Designing an antibody against ribosomal protein uL29

The target is the bacterial large ribosomal subunit protein uL29: MTVFLELMKKSATDLRAEYHALAREEMNLRFQHAAKQLKNTSSLRHVKRKKARVKTALCVILDKKG

The starting antibody Fv, numbered sequentially along each chain, is: VH: QVQLVQSGAEVKKPGASVKVSCKASGYTFKKYILHWVRQAPGQGLEWMGETLLAIGDTTYNEKFKGKATMTRDTSTSTAYMELSSLRSEDTAVYYCTITHLLREGEEYWGQGTLVTVSS VL: DIVMTQTPLSLSVTPGQPASISCRSSQSLVDSNGNTYLEWYLQKPGQSPKLLIYKLSNRASGVPDRFSGSGSGTDFTLKISRVEAEDVGVYYCFQAYDEDLTFGQGTKLEIK

In silico complex, binder last:
């Protein structure tokens, strides 16, 4: 049940950049949601999930001892 | 080589809660994703949610939001699923399964935990 | 949710004969890199499910080469070239593409 391998191949630099981009997107979607302007609420769920997966990849790559 | 050992069968009354555990042995727990899957008697498999074991983040199947709470303790290599407000429809075998983040196709399943909800 | 539809729901096969199980998804399971996130599972009687096939056509470790997976973005097939008695059980297709992961209904394979 894994979909991670392509993400796990990226460099820590690329993963950090992707994390920051997803954090900005999540902030924009939270603002729209709080203003009741977000029509597709699954977009927020999708961005949160992807951000968590990028963070996991960073954690695993940087933890060389396991 | 990894084994997942789940807690024993539970019998509960409607309205109660249950907490199922799933302990991994022999391995680096954080290099896996953990999923919970249920199977009602005589029925198919239903995915309930996943936990990213490295960071503890969980994605729930929308059907089980508010019903299930999934957690993990990395110090004991144990995952937990708590089911609240049990109904007879929650009677099922509950499986944990882990998938390796890097070694595609490496997947292990627990033995299942029967939760029976009856008056 | 992506709906996974299996056919047939039950099949009975003479040992040594081929078997074929179909699965259809309500949406494409292909990502931007060309990977297809379709999996097949077998649950033998009284056992936990086990992974047979991942990413459309890759056999999991220890799975005999008589099992093969194929398909397109929405139409998938599991083939068993020669069915053996140990292949009895329920086969599930599964999509690992979406945020809500889903199984097909299952196909019960029996020996005649």
């Amino acid at each position: 049940m894994t979909v991670f391998l392509e993400l796990m191949k990226k460099s820590a630099t690329d993963l950090r950049a992707e994390y920051h981009a997803l954090a900005r997107e999540e902030m924009n979607l939270r603002f729209q949601h709080a203003a009741k302007q977000l029509k597709n609420t699954s977009s927020l769920r999708h961005v949160k999930r992807k951000k968590a997966r990028v963070k996991t990849a960073l954690c695993v790559i940087l933890d060389k001892k396991g | 080589q990894v084994q997942l050992v789940q807690s024993g069968a539970e019998v509960k009354k409607p309205g109660a809660s249950v907490k199922v555990s799933c302990k991994a042995s022999g391995y680096t727990f954080k290099k896996y994703i953990l999923h919970w899957v249920r199977q009602a008697p005589g029925q198919g498999l239903e995915w309930m949610g996943e936990t990213l074991l490295a960071i503890g983040d969980t994605t729930y199947n929308e059907k089980f939001k508010g019903k299930a709470t999934m957690t993990r303790d990395t110090s004991t290599s144990t995952a937990y699923m708590e089911l609240s407000s049990l109904r007879s429809e929650d009677t099922a075998v509950y499986y944990c399964t882990i998938t390796h983040l890097l070694r595609e196709g490496e997947e292990y399943w627990g033995q299942g935990t029967l939760v029976t909800v009856s008056s | 949710d992506i709906v996974m539809t299996q056919t047939p729901l039950s099949l009975s096969v003479t040992p040594g004969q081929p078997a074929s199980i179909s699965c259809r998804s309500s949406q494409s399971l292909v990502d931007s890199n060309g990977n297809t996130y379709l999996e097949w599972y077998l649950q033998k009687p009284g056992q936990s499910p086990k992974l047979l096939i991942y990413k459309l056509s890759n056999r999991a470790s220890g799975v005999p080469d008589r099992f093969s997976g194929s398909g397109s973005g929405t139409d998938f097939t599991l083939k068993i070239s020669r069915v053996e008695a140990e292949d009895v059980g329920v086969y599930y297709c599964f999509q690992a593409y979406d945020e809500d992961l889903t199984f097909g209904q299952g196909t019960k394979l029996e020996i005649k």

Nothing here is measured; every structure and every effect on binding is a prediction.

We begin with two mutations together, heavy-chain T to Y at position 99 and light-chain A to V at position 96. T99, in CDR-H3, rests against the target's M1 and T2, while A96, in CDR-L3, just grazes its V3. Our calculations indicate that the pair strongly disfavors complex formation. The variant has no reliable modelled arrangement with the target. Crowding around the target's N-terminus is a possible cause, but we cannot single out either mutation, and the starting sequence remains our working design.

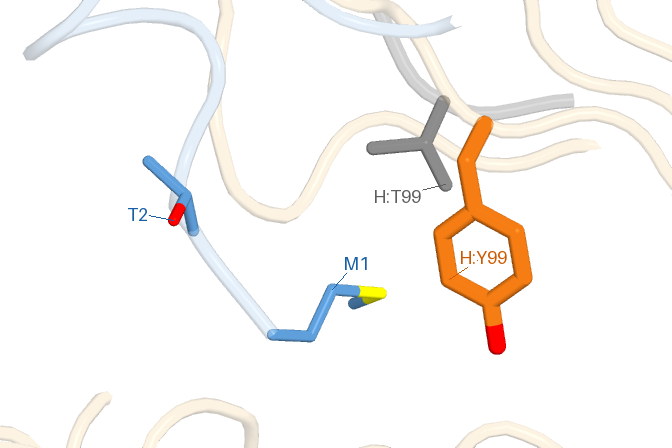
Heavy-chain T to Y at position 99 beside the target's M1 and T2, with the old side chain gray, the new one orange and target residues blue. Only one of the repeated predictions is pictured each time, with dashes for its possible hydrogen bonds; only those that persist from model to model count as bonds in the text.

Next comes light-chain L to A at position 56, a CDR-L2 site with no lasting target contact. Honestly, this one looks like a wash in the predictions. The alanine is also out of touch with the target, which probably explains it. Elsewhere, heavy-chain T59 meets the target's R49 and heavy-chain T99 leaves its M1. We keep the leucine.

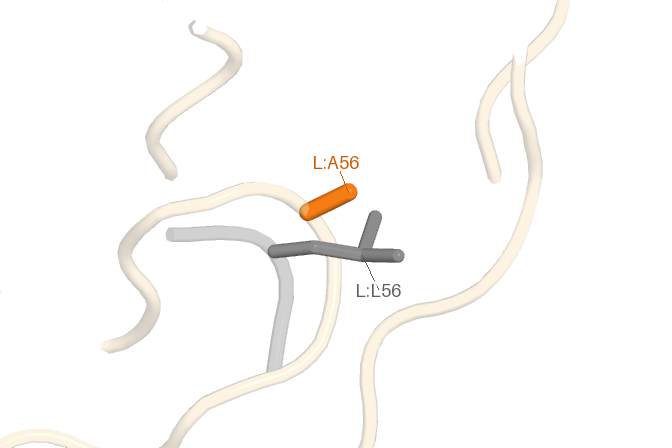
Light-chain L to A at position 56, with no target residue near enough to draw.

Now take light-chain Y to L at position 37, in CDR-L1, where the tyrosine leans on the target's V3. Once leucine is in the sequence, predicted affinity is about unchanged. The V3 contact disappears, which suggests it contributes little. The working design stays as it is.

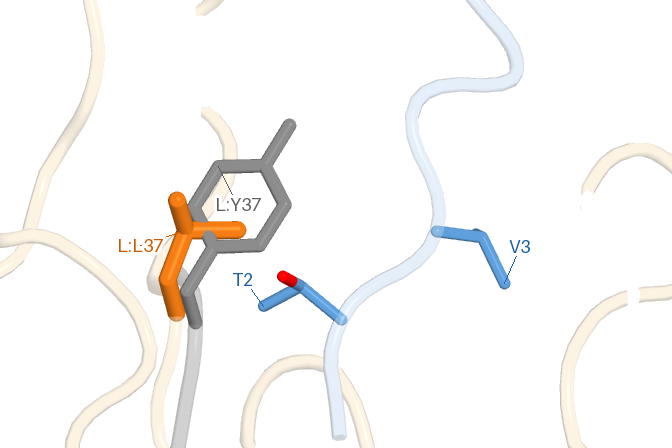
Light-chain Y to L at position 37, with the target's T2 and V3.

In CDR-H1 we try heavy-chain T to S at position 28, where the threonine has no consistent partner on the target. The mutation makes predicted binding essentially no different. Serine finds no partner either, so the missing methyl group presumably goes unnoticed. We leave it behind.

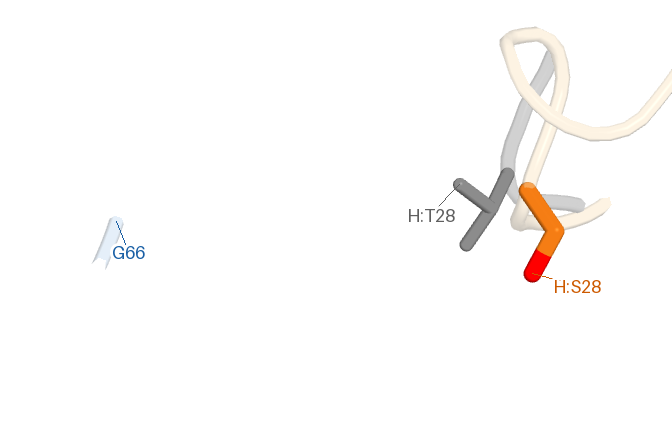
Heavy-chain T to S at position 28, with the target's G66.

The next variant combines two heavy-chain mutations, D to N at position 57 and H to K at position 100. D57, in CDR-H2, lies against the target's A52, and H100, in CDR-H3, brushes its T2. With both in place, the antibody is predicted to bind worse. N57 keeps the A52 contact, K100 holds on to nothing, and neighboring T99 loses the target's M1. Both mutations raise the antibody's net charge, which may suit this basic target poorly, though their effects cannot be separated. Neither is kept.

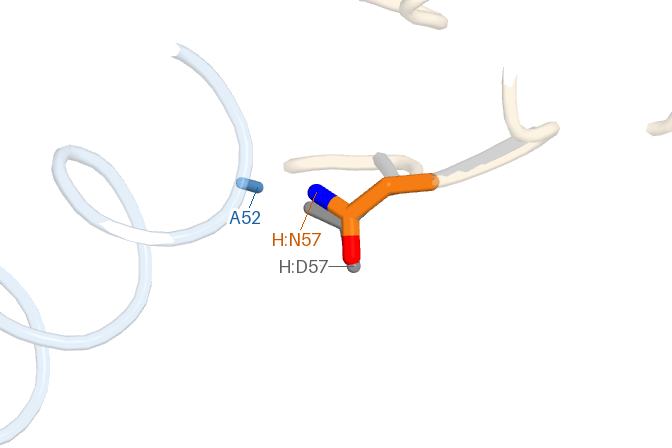
Heavy-chain D to N at position 57, with the target's A52.

Back at the tyrosine that touches the target's V3, we try light-chain Y to N at position 37. Basically, this pushes predicted binding nowhere. Asparagine gives up V3, while heavy-chain T59 picks up the target's R49. With both a greasy and a polar replacement tolerated, the ring looks dispensable, though we retain it.

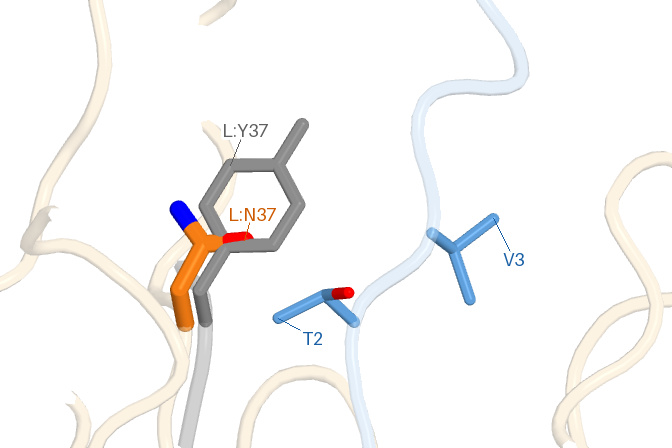
Light-chain Y to N at position 37, with the target's T2 and V3.

Consider now heavy-chain D to F at position 57, replacing the aspartate beside the target's A52. Our calculations indicate that this favors complex formation. The ring keeps A52 and extends to K48 and R49 on the same helix. Heavy-chain T59 also meets R49, while heavy-chain A54 loses the target's C59. Lysine and arginine have long hydrocarbon stems, and covering them probably pays better than an aspartate that forms no salt bridge. F57 joins the working design.

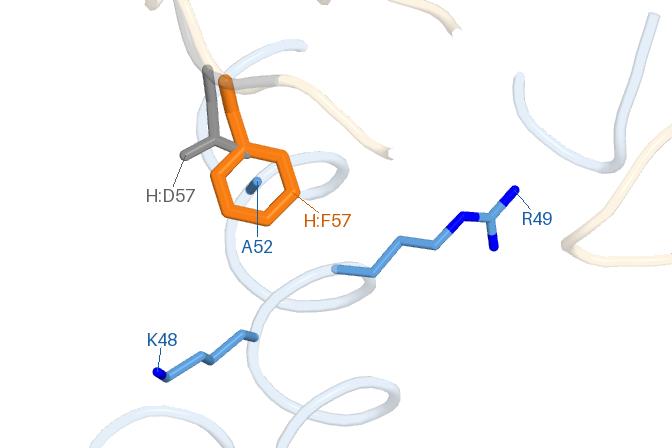
Heavy-chain D to F at position 57, with the target's K48, R49 and A52.

In the same loop is heavy-chain L to Q at position 52, where leucine nestles against the target's F4, A52 and R53. Honestly, the modelled result looks like a wash. Glutamine preserves those contacts and adds hydrogen bonds to T56 and the backbone of R53. The cost of taking an amide out of water may cancel that gain. Leucine stays.

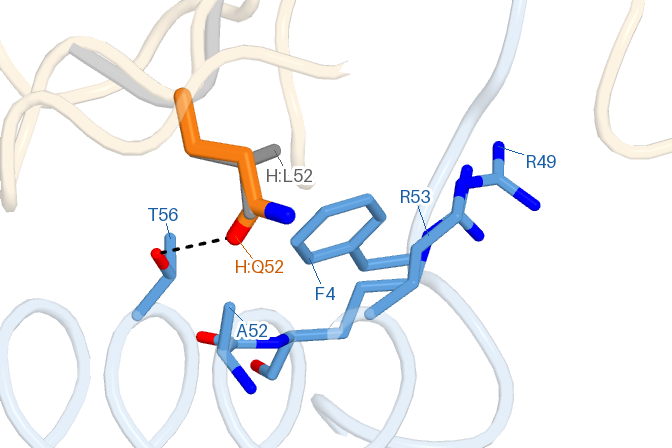
Heavy-chain L to Q at position 52, with the target's F4, R49, A52, R53 and T56.

We turn to light-chain E to D at position 99, in CDR-L3. The glutamate forms a salt bridge with the target's R45, hydrogen-bonds to H46 and touches R49. Once aspartate is in the sequence, affinity is expected to be higher. It keeps the hydrogen bond, fits against H46 and R49, and moves the salt bridge to R49. Heavy-chain E104 and light-chain E39 also gain contact with the target's V3 and M1, respectively. The shorter acid seems to place its charge better, and we carry it forward.

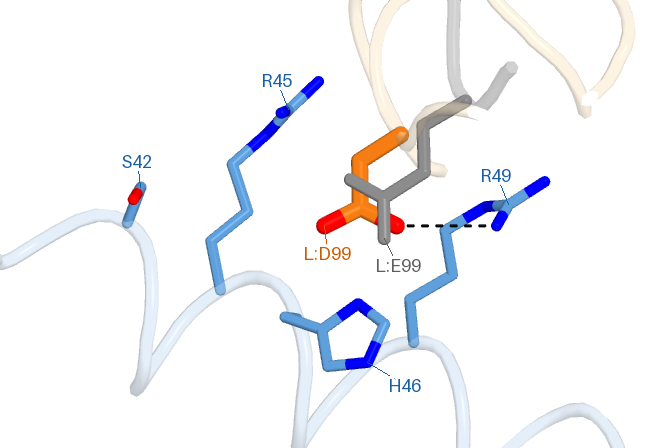
Light-chain E to D at position 99, with the target's S42, R45, H46 and R49.

Another variant pairs heavy-chain L to V at position 101 with light-chain D to F at position 100. L101, in CDR-H3, touches the target's F4, and D100, in CDR-L3, makes a salt bridge with its R45. Together, the mutations make predicted binding much weaker. V101 keeps F4, adds a backbone hydrogen bond to it and reaches V60, while F100 merely lies against R45. Light-chain D99 picks up a salt bridge to R45, but heavy-chain Y60 and E62 lose contacts there, and heavy-chain E50 loses its bridge to the target's R53. A disturbed polar network could be responsible, although neither mutation is tested alone. We drop both.

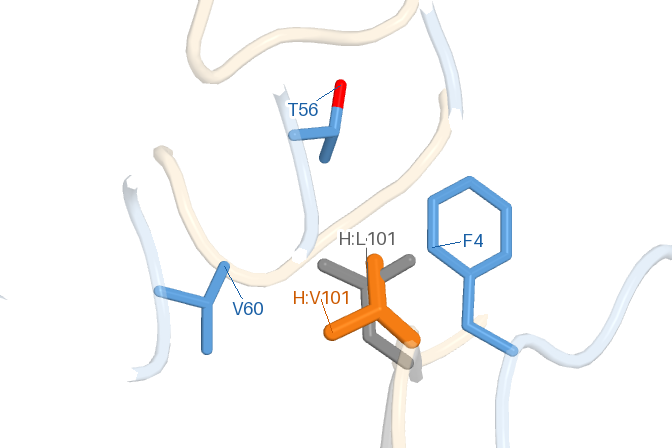
Heavy-chain L to V at position 101, with the target's F4, T56 and V60.

Now for heavy-chain I to L at position 55, a CDR-H2 residue sitting against the target's A52 and K55. With leucine in place, the antibody is predicted to bind worse. It retains both partners and adds T56, so the contacts do not explain the decline. Isoleucine stays.

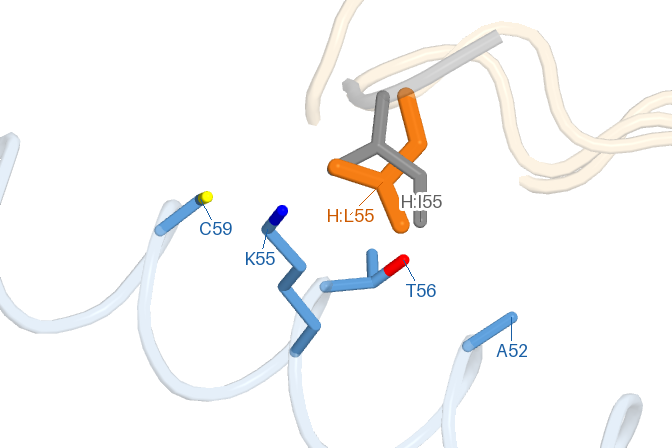
Heavy-chain I to L at position 55, with the target's A52, K55, T56 and C59.

Next is heavy-chain E to K at position 50, where the CDR-H2 glutamate forms salt bridges with the target's R49 and R53. Basically, this pushes predicted binding downward. Lysine loses both bridges and touches M1 instead. Light-chain D100 and D99 take up R49 and R53, respectively, but heavy-chain F57 loses the target's K48, and heavy-chain Y60 and E62 lose contacts with its R45. Those arginines apparently need an acid at position 50, so we keep it.

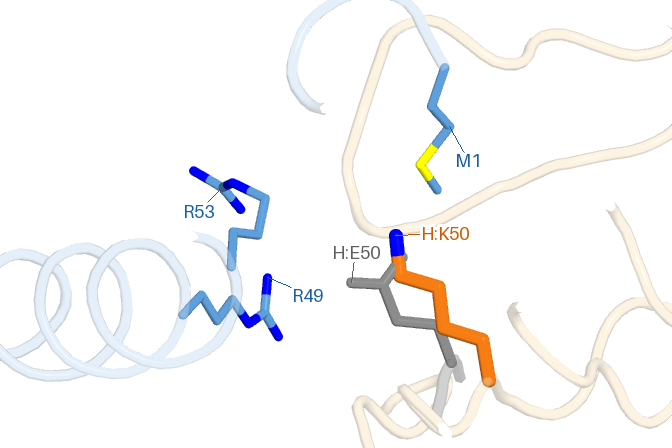
Heavy-chain E to K at position 50, with the target's M1, R49 and R53.

In CDR-L1 we try light-chain N to D at position 33, which only skims the target's E6. Our calculations indicate that this is roughly neutral toward complex formation. Aspartate skims E6 too, probably too loosely for the like charges to matter. The working design is unchanged.

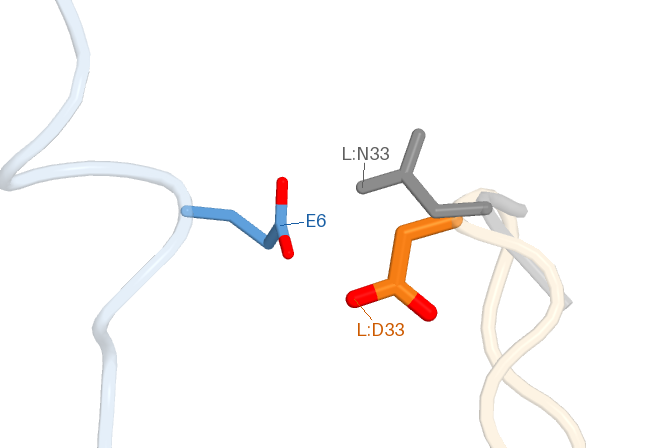
Light-chain N to D at position 33, with the target's E6.

We revisit the partner of the target's R49 and R53 with heavy-chain E to L at position 50. Honestly, the prediction looks like a large step backward. No dependable structure of the complex emerges. Since leucine and lysine both do worse, the likely common cause is the missing carboxylate, and glutamate stays.

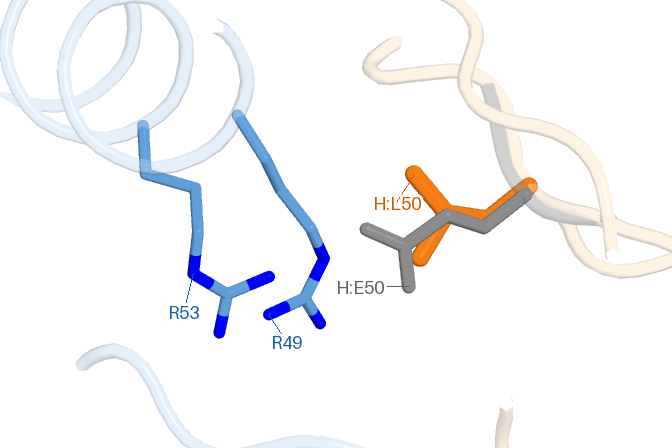
Heavy-chain E to L at position 50, laid onto the earlier design's pose, with the target's R49 and R53.

Then we combine heavy-chain K to Y at position 31 with light-chain A to L at position 96. In the working design, K31 in CDR-H1 has no stable target contact, and A96 only lightly touches the target's M1 and T2. Once both are in the sequence, predicted affinity is higher. Y31 lies against the target's V60 and hydrogen-bonds to D63, while L96 settles against M1 and T2. Heavy-chain K30 gains a salt bridge to D63, and heavy-chain H35 a hydrogen bond to the M1 backbone. Heavy-chain K65 no longer sits near the like-charged R45, though heavy-chain I33 loses F4 and E50 loses its bridge to R53. A better grip near both ends of the target may explain the gain, which belongs to the pair, and we keep both.

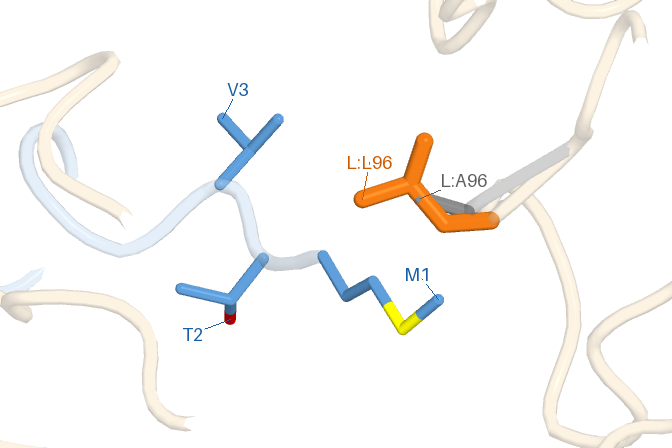
Light-chain A to L at position 96, with the target's M1, T2 and V3.

That gives the best design, with heavy-chain Y31 and F57 and light-chain L96 and D99. Its interface is modelled with confidence, and it is predicted to bind far better than the starting antibody: VH: QVQLVQSGAEVKKPGASVKVSCKASGYTFKYYILHWVRQAPGQGLEWMGETLLAIGFTTYNEKFKGKATMTRDTSTSTAYMELSSLRSEDTAVYYCTITHLLREGEEYWGQGTLVTVSS VL: DIVMTQTPLSLSVTPGQPASISCRSSQSLVDSNGNTYLEWYLQKPGQSPKLLIYKLSNRASGVPDRFSGSGSGTDFTLKISRVEAEDVGVYYCFQLYDDDLTFGQGTKLEIK

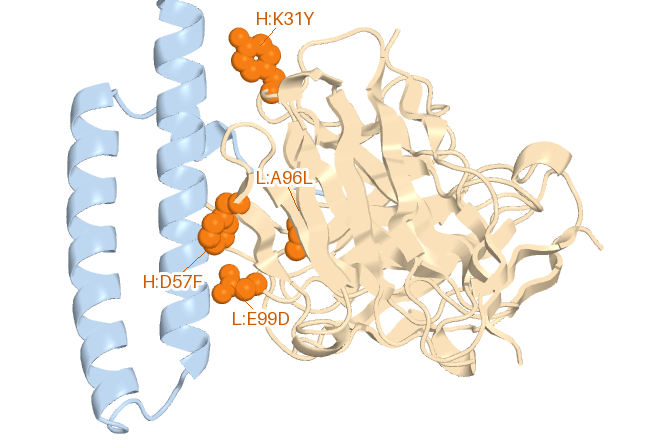
The whole final complex, with the target pale blue, the antibody pale orange and side chains that differ from the start as orange spheres.

So what does this target want? The predictions favor enclosing its M1 with hydrophobic side chains, including heavy-chain V37 and W109 and light-chain Y41, F94, L96 and F103, while heavy-chain H35, T99 and E107 hydrogen-bond to its backbone. Along the target's basic helix, they favor acids: heavy-chain E50 and the short light-chain D99 for R49, and heavy-chain E62 and light-chain D100 for R45. They also favor an aromatic ring at heavy-chain 57 over the stems of K48 and R49, and isoleucine over leucine at heavy-chain 55. Heavy-chain Y31 and K30 extend the interface to the target's V60 and D63, although Y31 is supported only together with light-chain L96.

Light-chain positions 33, 37 and 56 and heavy-chain 28 and 52 tolerate the replacements tried. The predictions argue most clearly against removing the acid at heavy-chain 50. They also disfavor three pairings: heavy-chain Y99 with light-chain V96, heavy-chain N57 with K100, and heavy-chain V101 with light-chain F100.